Substitutions in a nanobody against a Pseudomonas CdiI immunity protein

Target, a CdiI immunity protein domain-containing protein from Pseudomonas: MSARFPALFQFLAGYFHEDWSCDHESEDDVVRSFVAESSPERISQVKDELQVVLRSIQSEEELQVFLFEEIGCSYYYPYAWPSGKAWLEHILSML

Starting nanobody (VHH): EVQLVESGGGLVQAGGSLRLSCVASGITLSGRLVAWYRQPPGNERDWVATILRRNTYYADSVKGRFTVSRDNAKNTLYLQMNSLEPEDTATYYCWDLKNRIWGQGTLVTVSS

Predicted structure:
């Protein structure tokens, strides 16, 4: 669990768990479910933490280590997205 | 201290099969993002397949022919390659994302 990004951890690790694709048609459906199920305060915390990550982690490799090994996100975004930055910016636009 | 060692490469006729192994030491592969890449002669290293926890992902060029798997008891990553084509000729490397470490590679040559 990330001590520095608790809201982002709970969102990414919790919603993008190992079996996320059993319950959702797409990665965007996962984000929409989070938005529909969460308070404005929870969404705002995720948004703030996501912006910090985007400013502070500039290397694609470092971002992958962060997302896959530190956070524990189980969505393999490189399959559909050109970079972690592109995917996370897309998420940010949906919040 | 962390080491990845590939094996199982060799010469095979088109249409044939090979299974590559990547044995890890100094780390436990379970749950990690680990991948296969290949480098065709005179070309850049290309992504082939990834295993992330229980899920697997494949480059379009190998989908349906190659299968990546992990044996946690043996701390070993496998790549089963079926229906091999001359275009699959390359040195195959395993990759551990967390430590950013490559193996030394194993050569696969597919003859027509």
């Amino acid at each position: 669990m990330s001590a520095r990004f608790p809201a982002l951890f709970q969102f990414l690790a919790g919603y993008f768990h190992e079996d996320w694709s059993c319950d959702h048609e797409s990665e965007d459906d996962v984000v929409r479910s989070f938005v529909a199920e969460s308070s404005p305060e929870r969404i705002s915390q995720v948004k703030d933490e996501l912006q910090v990550v985007l400013r502070s982690i500039q290397s694609e490799e470092e971002l992958q280590v962060f997302l896959f090994e530190e956070i524990g996100c189980s969505y393999y975004y490189p399959y559909a997205w050109p970079s972690g930055k592109a995917w996370l910016e897309h998420i940010l636009s949906m919040l | 201290e962390v080491q990845l060692v590939e094996s199982g490469g060799g010469l095979v006729q088109a249409g044939g099969s090979l299974r590559l192994s990547c044995v890890a030491s100094g780390i436990t592969l379970s749950g990690r993002l680990v991948a296969w890449y290949r480098q065709p002669p005179g070309n850049e290293r290309d992504w082939v397949a990834t295993i992330l926890r229980r899920n697997t992902y494949y480059a379009d060029s190998v989908k349906g022919r190659f299968t990546v798997s992990r044996d946690n008891a043996k701390n070993t990553l496998y790549l089963q390659m079926n229906s091999l084509e001359p275009e699959d000729t390359a040195t195959y490397y395993c990759w551990d994302l967390k430590n950013r470490i490559w193996g030394q590679g194993t050569l696969v040559t597919v003859s027509s």

All structures and binding outcomes here come from computation, and none has been measured. Residues are numbered sequentially along each chain, without an antibody numbering scheme.

The target site combines a helical stretch, carrying Glu61, Gln64, Val65, Phe68 and Glu69, with the segment from Gly72 to Tyr79 and a loop at Glu18. It offers aromatic surface flanked by acidic groups. In the starting model, the nanobody's Leu33 (CDR1) and Leu52 (CDR2) lie against target Phe68 and Tyr76, while its Trp47, Thr50 and Tyr57 also gather around Tyr76. Nanobody Arg53, Arg54 and Asn55 face target Glu18, and the CDR3 residues Leu97, Lys98 and Arg100 run along the helix. Each design is built from and compared with the current lead, initially the starting nanobody.

Design 1. R32K lowers predicted affinity. At this CDR1 position, arginine and lysine alike only graze target Glu69, and the positive charge is unchanged. Elsewhere, nanobody Arg53 gains a salt bridge to target Glu18 and a hydrogen bond to the Gly72 backbone, but Leu52, Leu97 and Lys98 lose contact with target Ser74, Phe68 and Glu69, respectively. The lost packing may outweigh the new polar bonds.

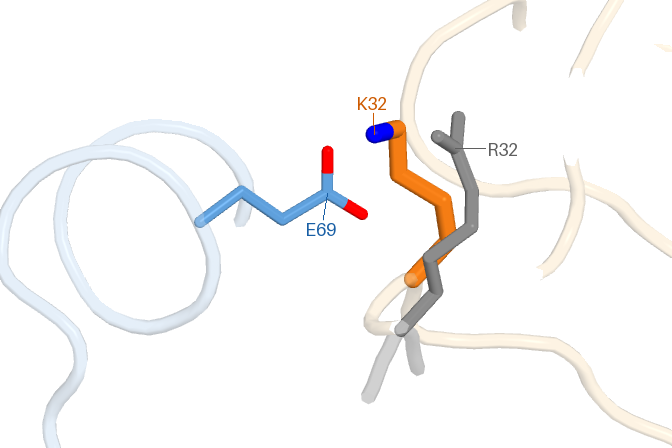
R32K beside target Glu69, with the old side chain in gray, the new one in orange and target residues in blue. These views use one predicted model apiece and draw its polar contacts as dashes; the text follows the consensus of the predictions, so the two can differ.

Design 2. L52K/R53K brings a large predicted loss, and the model cannot place the nanobody reliably. In CDR2, Leu52 had rested against target Phe68, Ser74 and Tyr76, and Arg53 had hydrogen-bonded to Ser74 and the backbone of Phe68 and Cys73. Putting a charge into the leucine's largely nonpolar surroundings is a plausible cause, though the two substitutions are not separated.

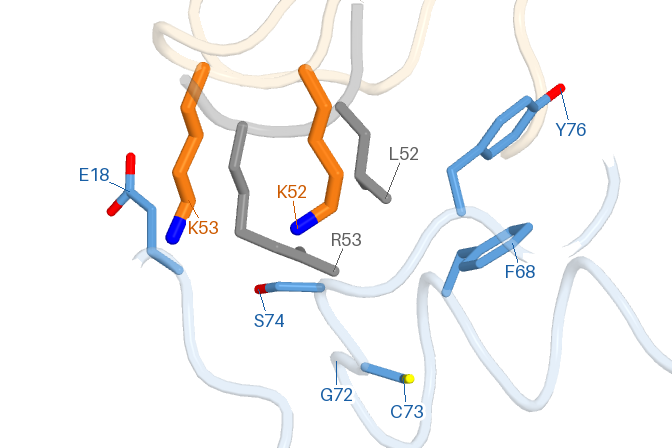
L52K/R53K with target Glu18, Phe68, Ser74 and Tyr76.

Design 3. G31S/R32K raises predicted affinity and becomes the current lead. Ser31, like the glycine before it, makes no steady target contact. Lys32, however, now lies against target Glu69 and hydrogen-bonds to its backbone, and nanobody Ser30 also bonds to Glu69, while Leu33 gives up its backbone bond there. Arg53 shifts as in design 1 and loses its bond to the target Phe68 backbone. Since R32K alone was a predicted loss, G31S makes the difference, perhaps by restricting CDR1 to a shape that suits Glu69.

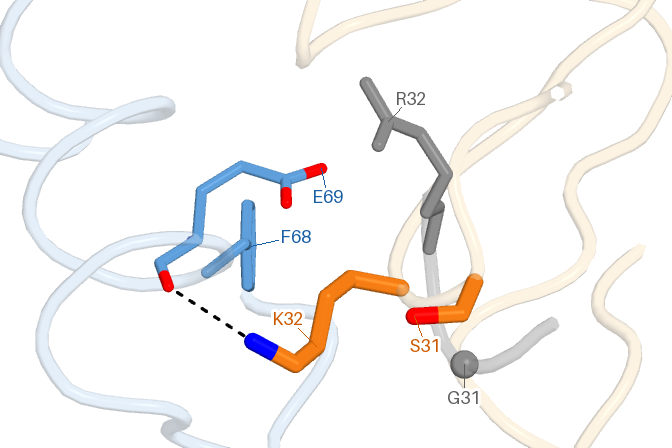
G31S/R32K near target Phe68 and Glu69.

Design 4. With L33I/R53S/K98E, predicted affinity is lower. Ile33 keeps the leucine's contacts with target Phe68 and Tyr76. Ser53 still touches target Glu18 but lacks the arginine's salt bridge and its bond to Gly72. In CDR3, Glu98 places a negative charge next to target Glu69, where Lys98 had made a backbone hydrogen bond. Nanobody Lys32 also loses its bond to Glu69, although Arg100 gains a salt bridge to target Glu62. Charge repulsion is a likely contributor, but is not tested alone.

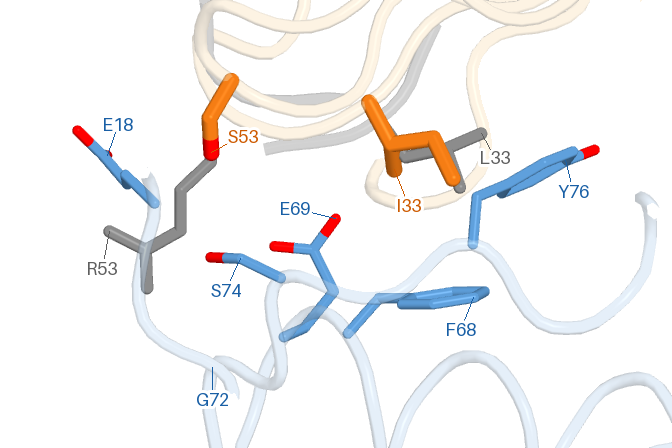
L33I and R53S with target Glu18, Phe68, Gly72 and Tyr76.

Design 5. L33T/R53K/W95L gives a much lower predicted affinity, with no dependable bound arrangement. Threonine offers less nonpolar surface than Leu33 did to target Phe68 and Tyr76, lysine replaces the arginine paired with target Glu18, and Leu95 removes a large CDR3 ring that touches target Glu61 in the lead. Any of the three could contribute.

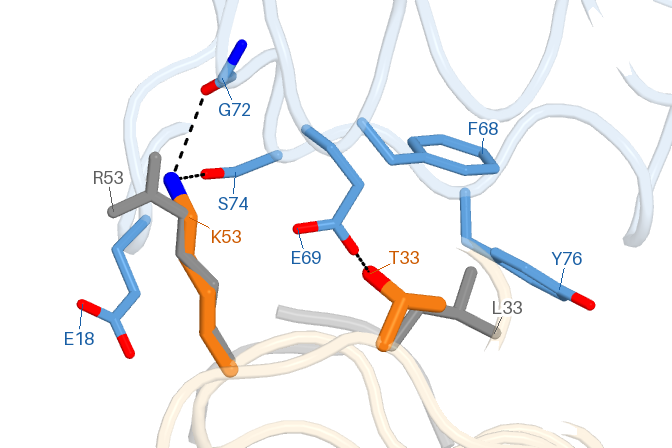
L33T and R53K with target Glu18, Phe68 and Tyr76.

Design 6. R53K/R100Y is a predicted loss. Lys53 keeps the contact with target Glu18 and the bond to the Gly72 backbone, and trades the salt bridge for a hydrogen bond to Ser74. Tyr100 covers target Glu61 and Val65 as the arginine did and adds a hydrogen bond to Glu61, while nanobody Trp95 loses touch with that residue. Removing a positive charge beside the acidic helix may be costly. Lysine at 53 can evidently support a defined complex, which casts more suspicion on the other substitutions in designs 2 and 5.

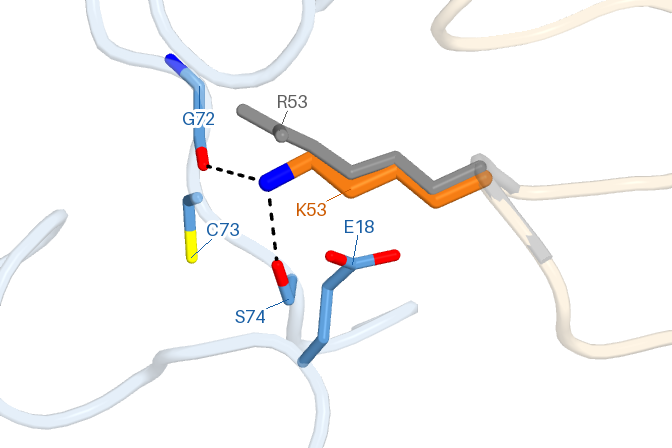
R53K with target Glu18, Gly72, Cys73 and Ser74.

Design 7. For L97S/K98R/R100K the predicted loss is large, and the binding geometry is unresolved. Positions 98 and 100 stay positive near target Glu69 and Glu61. The sharper chemical change is at 97, where a small polar serine replaces a leucine spanning target Gln64, Val65, Phe68 and Glu69. Loss of that hydrophobic cover is the likeliest explanation, though it is not isolated.

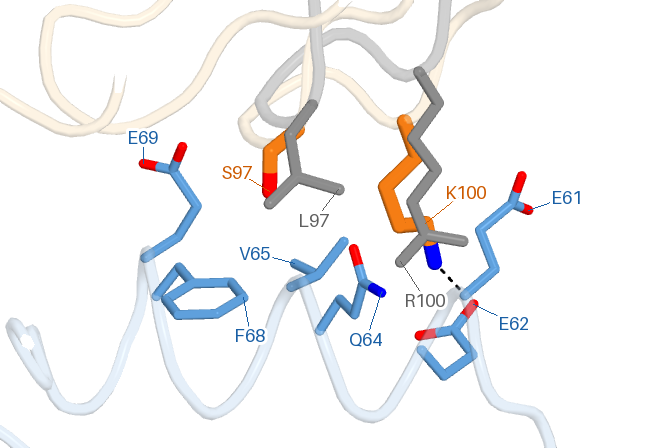
L97S and R100K with target Glu61, Gln64, Val65, Phe68 and Glu69.

Design 8. L52Y lowers predicted affinity. Tyrosine retains the leucine's contacts with target Phe68, Ser74 and Tyr76, and also reaches Cys73 and hydrogen-bonds to its backbone. Meanwhile, nanobody Lys98 loses its backbone bond to target Glu69. The local contacts do not explain the result, though the larger ring may alter how the nanobody sits.

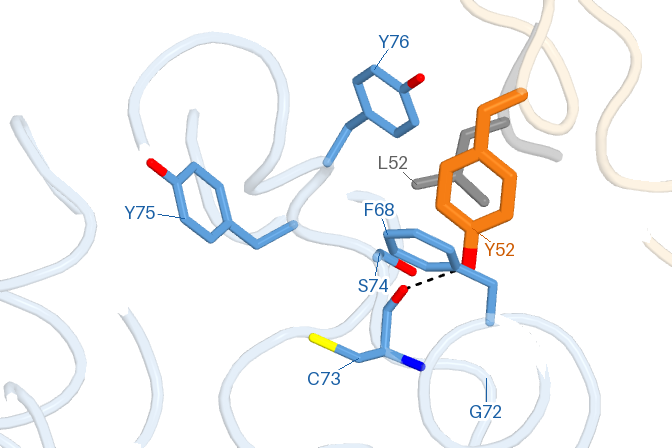
L52Y with target Phe68, Cys73, Ser74 and Tyr76.

Design 9. T50N/L52V/Y57F sharply lowers predicted affinity and leaves the docking uncertain. All three CDR2 positions contact target Tyr76 in the lead, with Thr50 also hydrogen-bonding to it. Asparagine changes that bonding geometry, valine shortens the reach from position 52, and phenylalanine removes a hydroxyl. Together they probably spoil the fit around Tyr76.

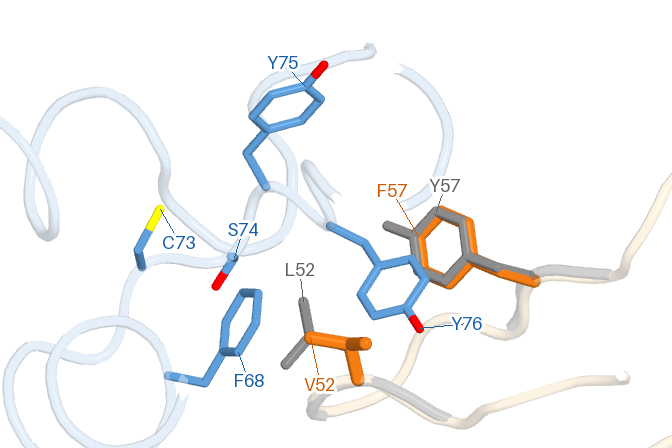
L52V and Y57F laid onto the current lead's pose, with target Phe68, Ser74 and Tyr76.

Design 10. T50L/W95N produces a large predicted loss, without a trustworthy model of the complex. Leucine is bulkier than Thr50 and has no hydroxyl to bond with target Tyr76. Asparagine removes the tryptophan ring that lay against target Glu61, which might also unsettle CDR3. Their effects cannot be told apart.

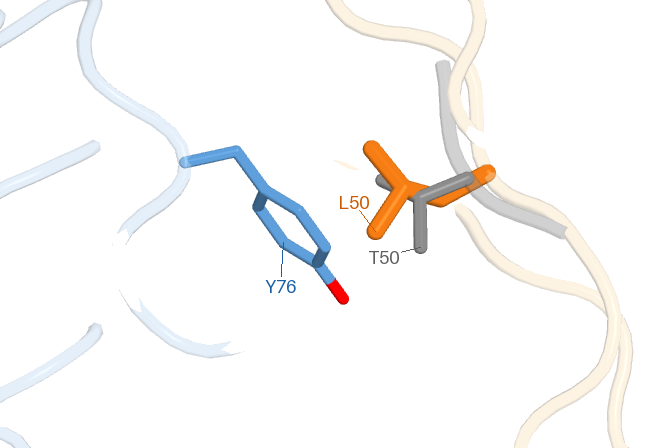
T50L laid onto the current lead's pose, with target Tyr76.

Design 11. L52N/Y57H/R100S has a far lower predicted affinity, and no clear binding mode emerges. Asn52 and His57 put smaller or more polar groups where leucine and tyrosine met target Tyr76. Ser100 gives up the long, charged side chain that lay along target Glu61 and Val65. Packing may therefore suffer in two parts of the site.

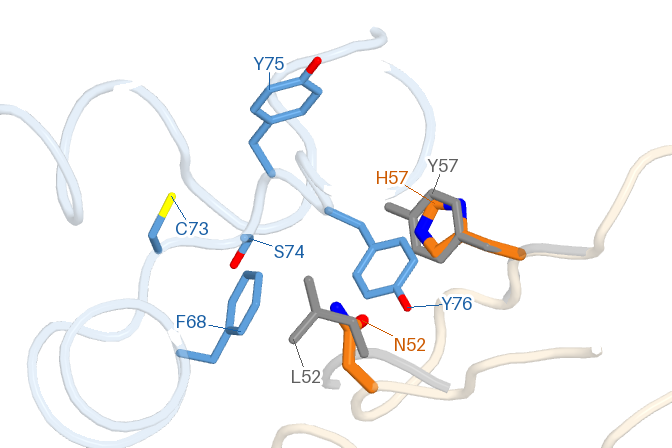
L52N and Y57H laid onto the current lead's pose, with target Phe68, Ser74 and Tyr76.

Design 12. T50V/R53Y/L97W is a large predicted loss, with the nanobody's position left in doubt. Valine is about the size of threonine but cannot hydrogen-bond to target Tyr76. Tyrosine cannot form the arginine's salt bridge with target Glu18, and tryptophan needs much more room than Leu97 against the target helix. No single cause can be assigned.

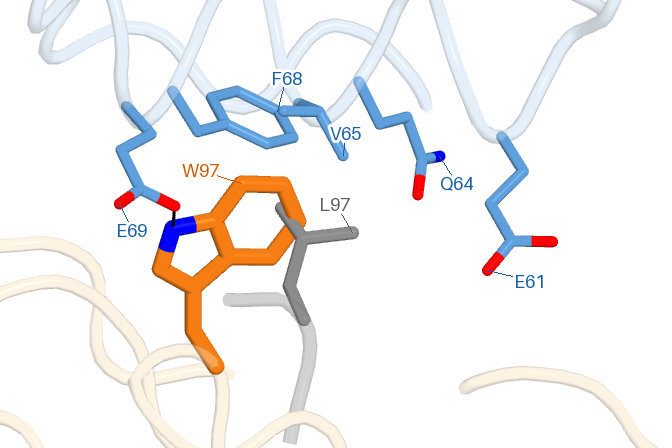
L97W with target Glu61, Gln64, Val65, Phe68 and Glu69.

Design 13. R53Q gives a predicted gain and is carried forward as the current lead. Glutamine keeps the contact with target Glu18 and the hydrogen bond to the Gly72 backbone, and adds one to Ser74. The salt bridge goes, as does the bond from nanobody Lys32 to the target Glu69 backbone. A neutral amide may suit this polar loop without needing a charged partner. Lys53 made the same contacts in design 6, alongside R100Y, so these contacts alone do not guarantee a predicted gain.

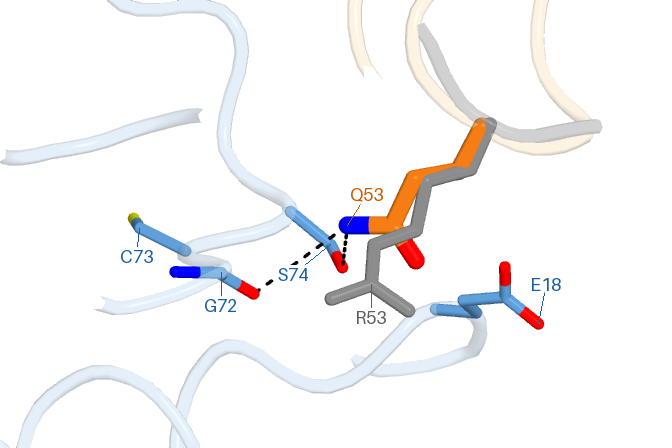
R53Q with target Glu18, Gly72, Cys73 and Ser74.

Design 14. L97F makes predicted affinity much lower, and the complex can no longer be modelled with confidence. This single substitution isolates position 97. Phenylalanine is hydrophobic too, so the surface formed by target Gln64, Val65, Phe68 and Glu69 appears to select for shape, accepting a branched leucine more readily than a flat, larger ring.

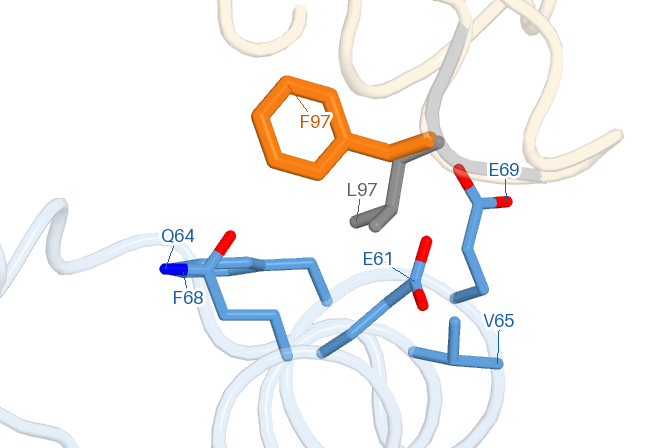
L97F laid onto the current lead's pose, with target Gln64, Val65, Phe68 and Glu69.

Design 15. Y57Q/L97Q leads to a large predicted loss and no settled placement. Gln57 removes the ring that met target Tyr76, and Gln97 brings a polar amide to target Val65 and Phe68. Both plausibly weaken hydrophobic packing, in unknown proportions.

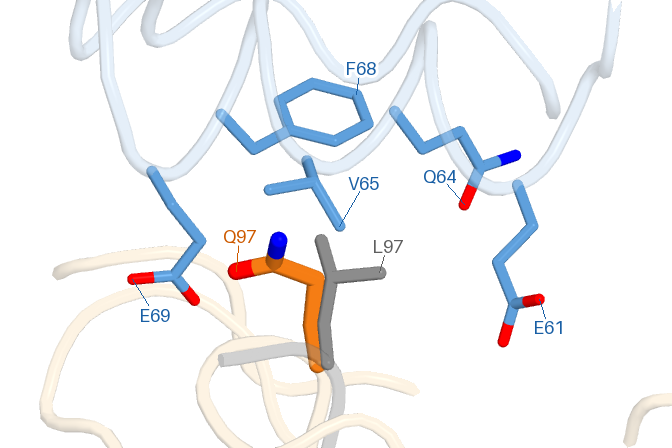
L97Q laid onto the current lead's pose, with target Gln64, Val65, Phe68 and Glu69.

Design 16. With K32Y/L33S/L97V, predicted affinity falls steeply and the modelled interface is unreliable. Lys32, Leu33 and Leu97 all touch target Phe68 in the lead. Serine and valine shrink two of these side chains, probably leaving the ring less covered, while tyrosine removes a positive charge beside target Glu69.

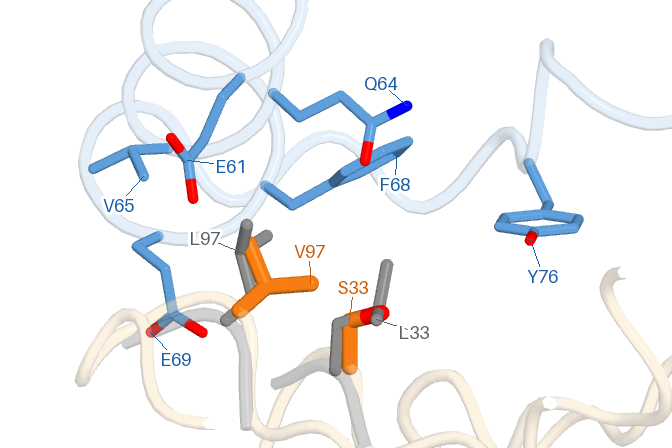
L33S and L97V laid onto the current lead's pose, with target Val65, Phe68, Glu69 and Tyr76.

Design 17. V34L/N55Q/K98R raises predicted affinity and becomes the current lead. Neither valine nor leucine at 34 contacts the target steadily. Gln55 only brushes target Glu18, losing the asparagine's bond to its backbone, and Arg98 stays against target Glu69 without the lysine's backbone bond. Nanobody Gln53 also loses its bond to target Gly72. In CDR1, however, Ser31 and the backbones of Lys32 and Leu33 now hydrogen-bond to Glu69, replacing the bond from Ser30. This rearrangement may account for the predicted gain, but no one substitution can be credited.

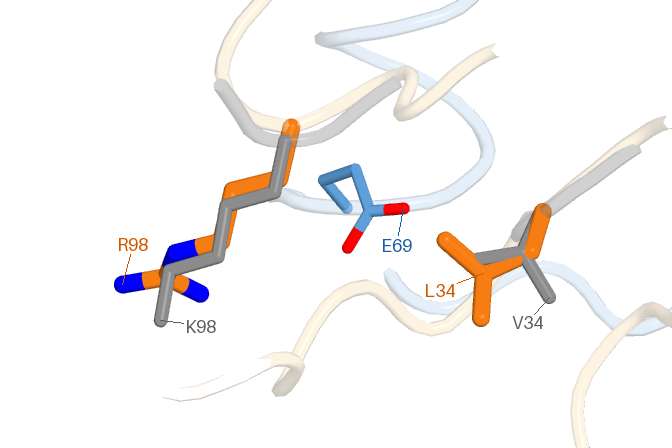
V34L and K98R with target Glu69.

Design 17 is the best overall, with a confidently modelled interface and a predicted affinity far higher than that of the starting nanobody. It carries G31S/R32K/V34L/R53Q/N55Q/K98R.

Final nanobody: EVQLVESGGGLVQAGGSLRLSCVASGITLSSKLLAWYRQPPGNERDWVATILQRQTYYADSVKGRFTVSRDNAKNTLYLQMNSLEPEDTATYYCWDLRNRIWGQGTLVTVSS

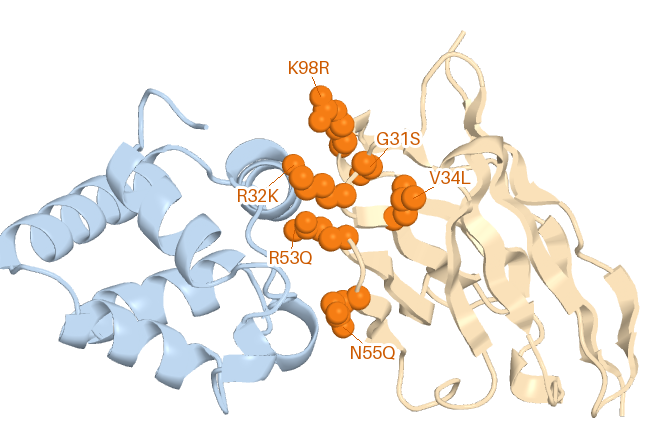
The whole final complex, with the target in pale blue, the nanobody in pale orange and the side chains that differ from the start as orange spheres.

The predictions favor a closely fitted hydrophobic core over target Phe68 and Tyr76, built from nanobody Leu33, Leu52 and Leu97. The evidence is most direct at 52 and 97, where an aromatic replacement alone lowers predicted affinity. Around target Tyr76 and Tyr79, they favor keeping nanobody Trp47, Tyr57 and the small hydrogen-bonding Thr50, although Trp47 was never varied and the other two changed only in combinations.

At the polar rim, the predictions favor serine at nanobody position 31 together with Lys32, in a CDR1 that offers hydrogen bonds to target Glu69. They prefer neutral glutamine to arginine at 53, beside target Ser74, with nanobody Arg54 supplying the salt bridge to Glu18. They are also consistent with keeping Trp95 and positive side chains at 98 and 100 along the target's acidic helix. The changes to avoid are bulky rings at 52 and 97 and, on the less direct evidence of combined substitutions, small or polar replacements for the core leucines, loss of the Thr50 hydroxyl, and a negative charge facing target Glu69.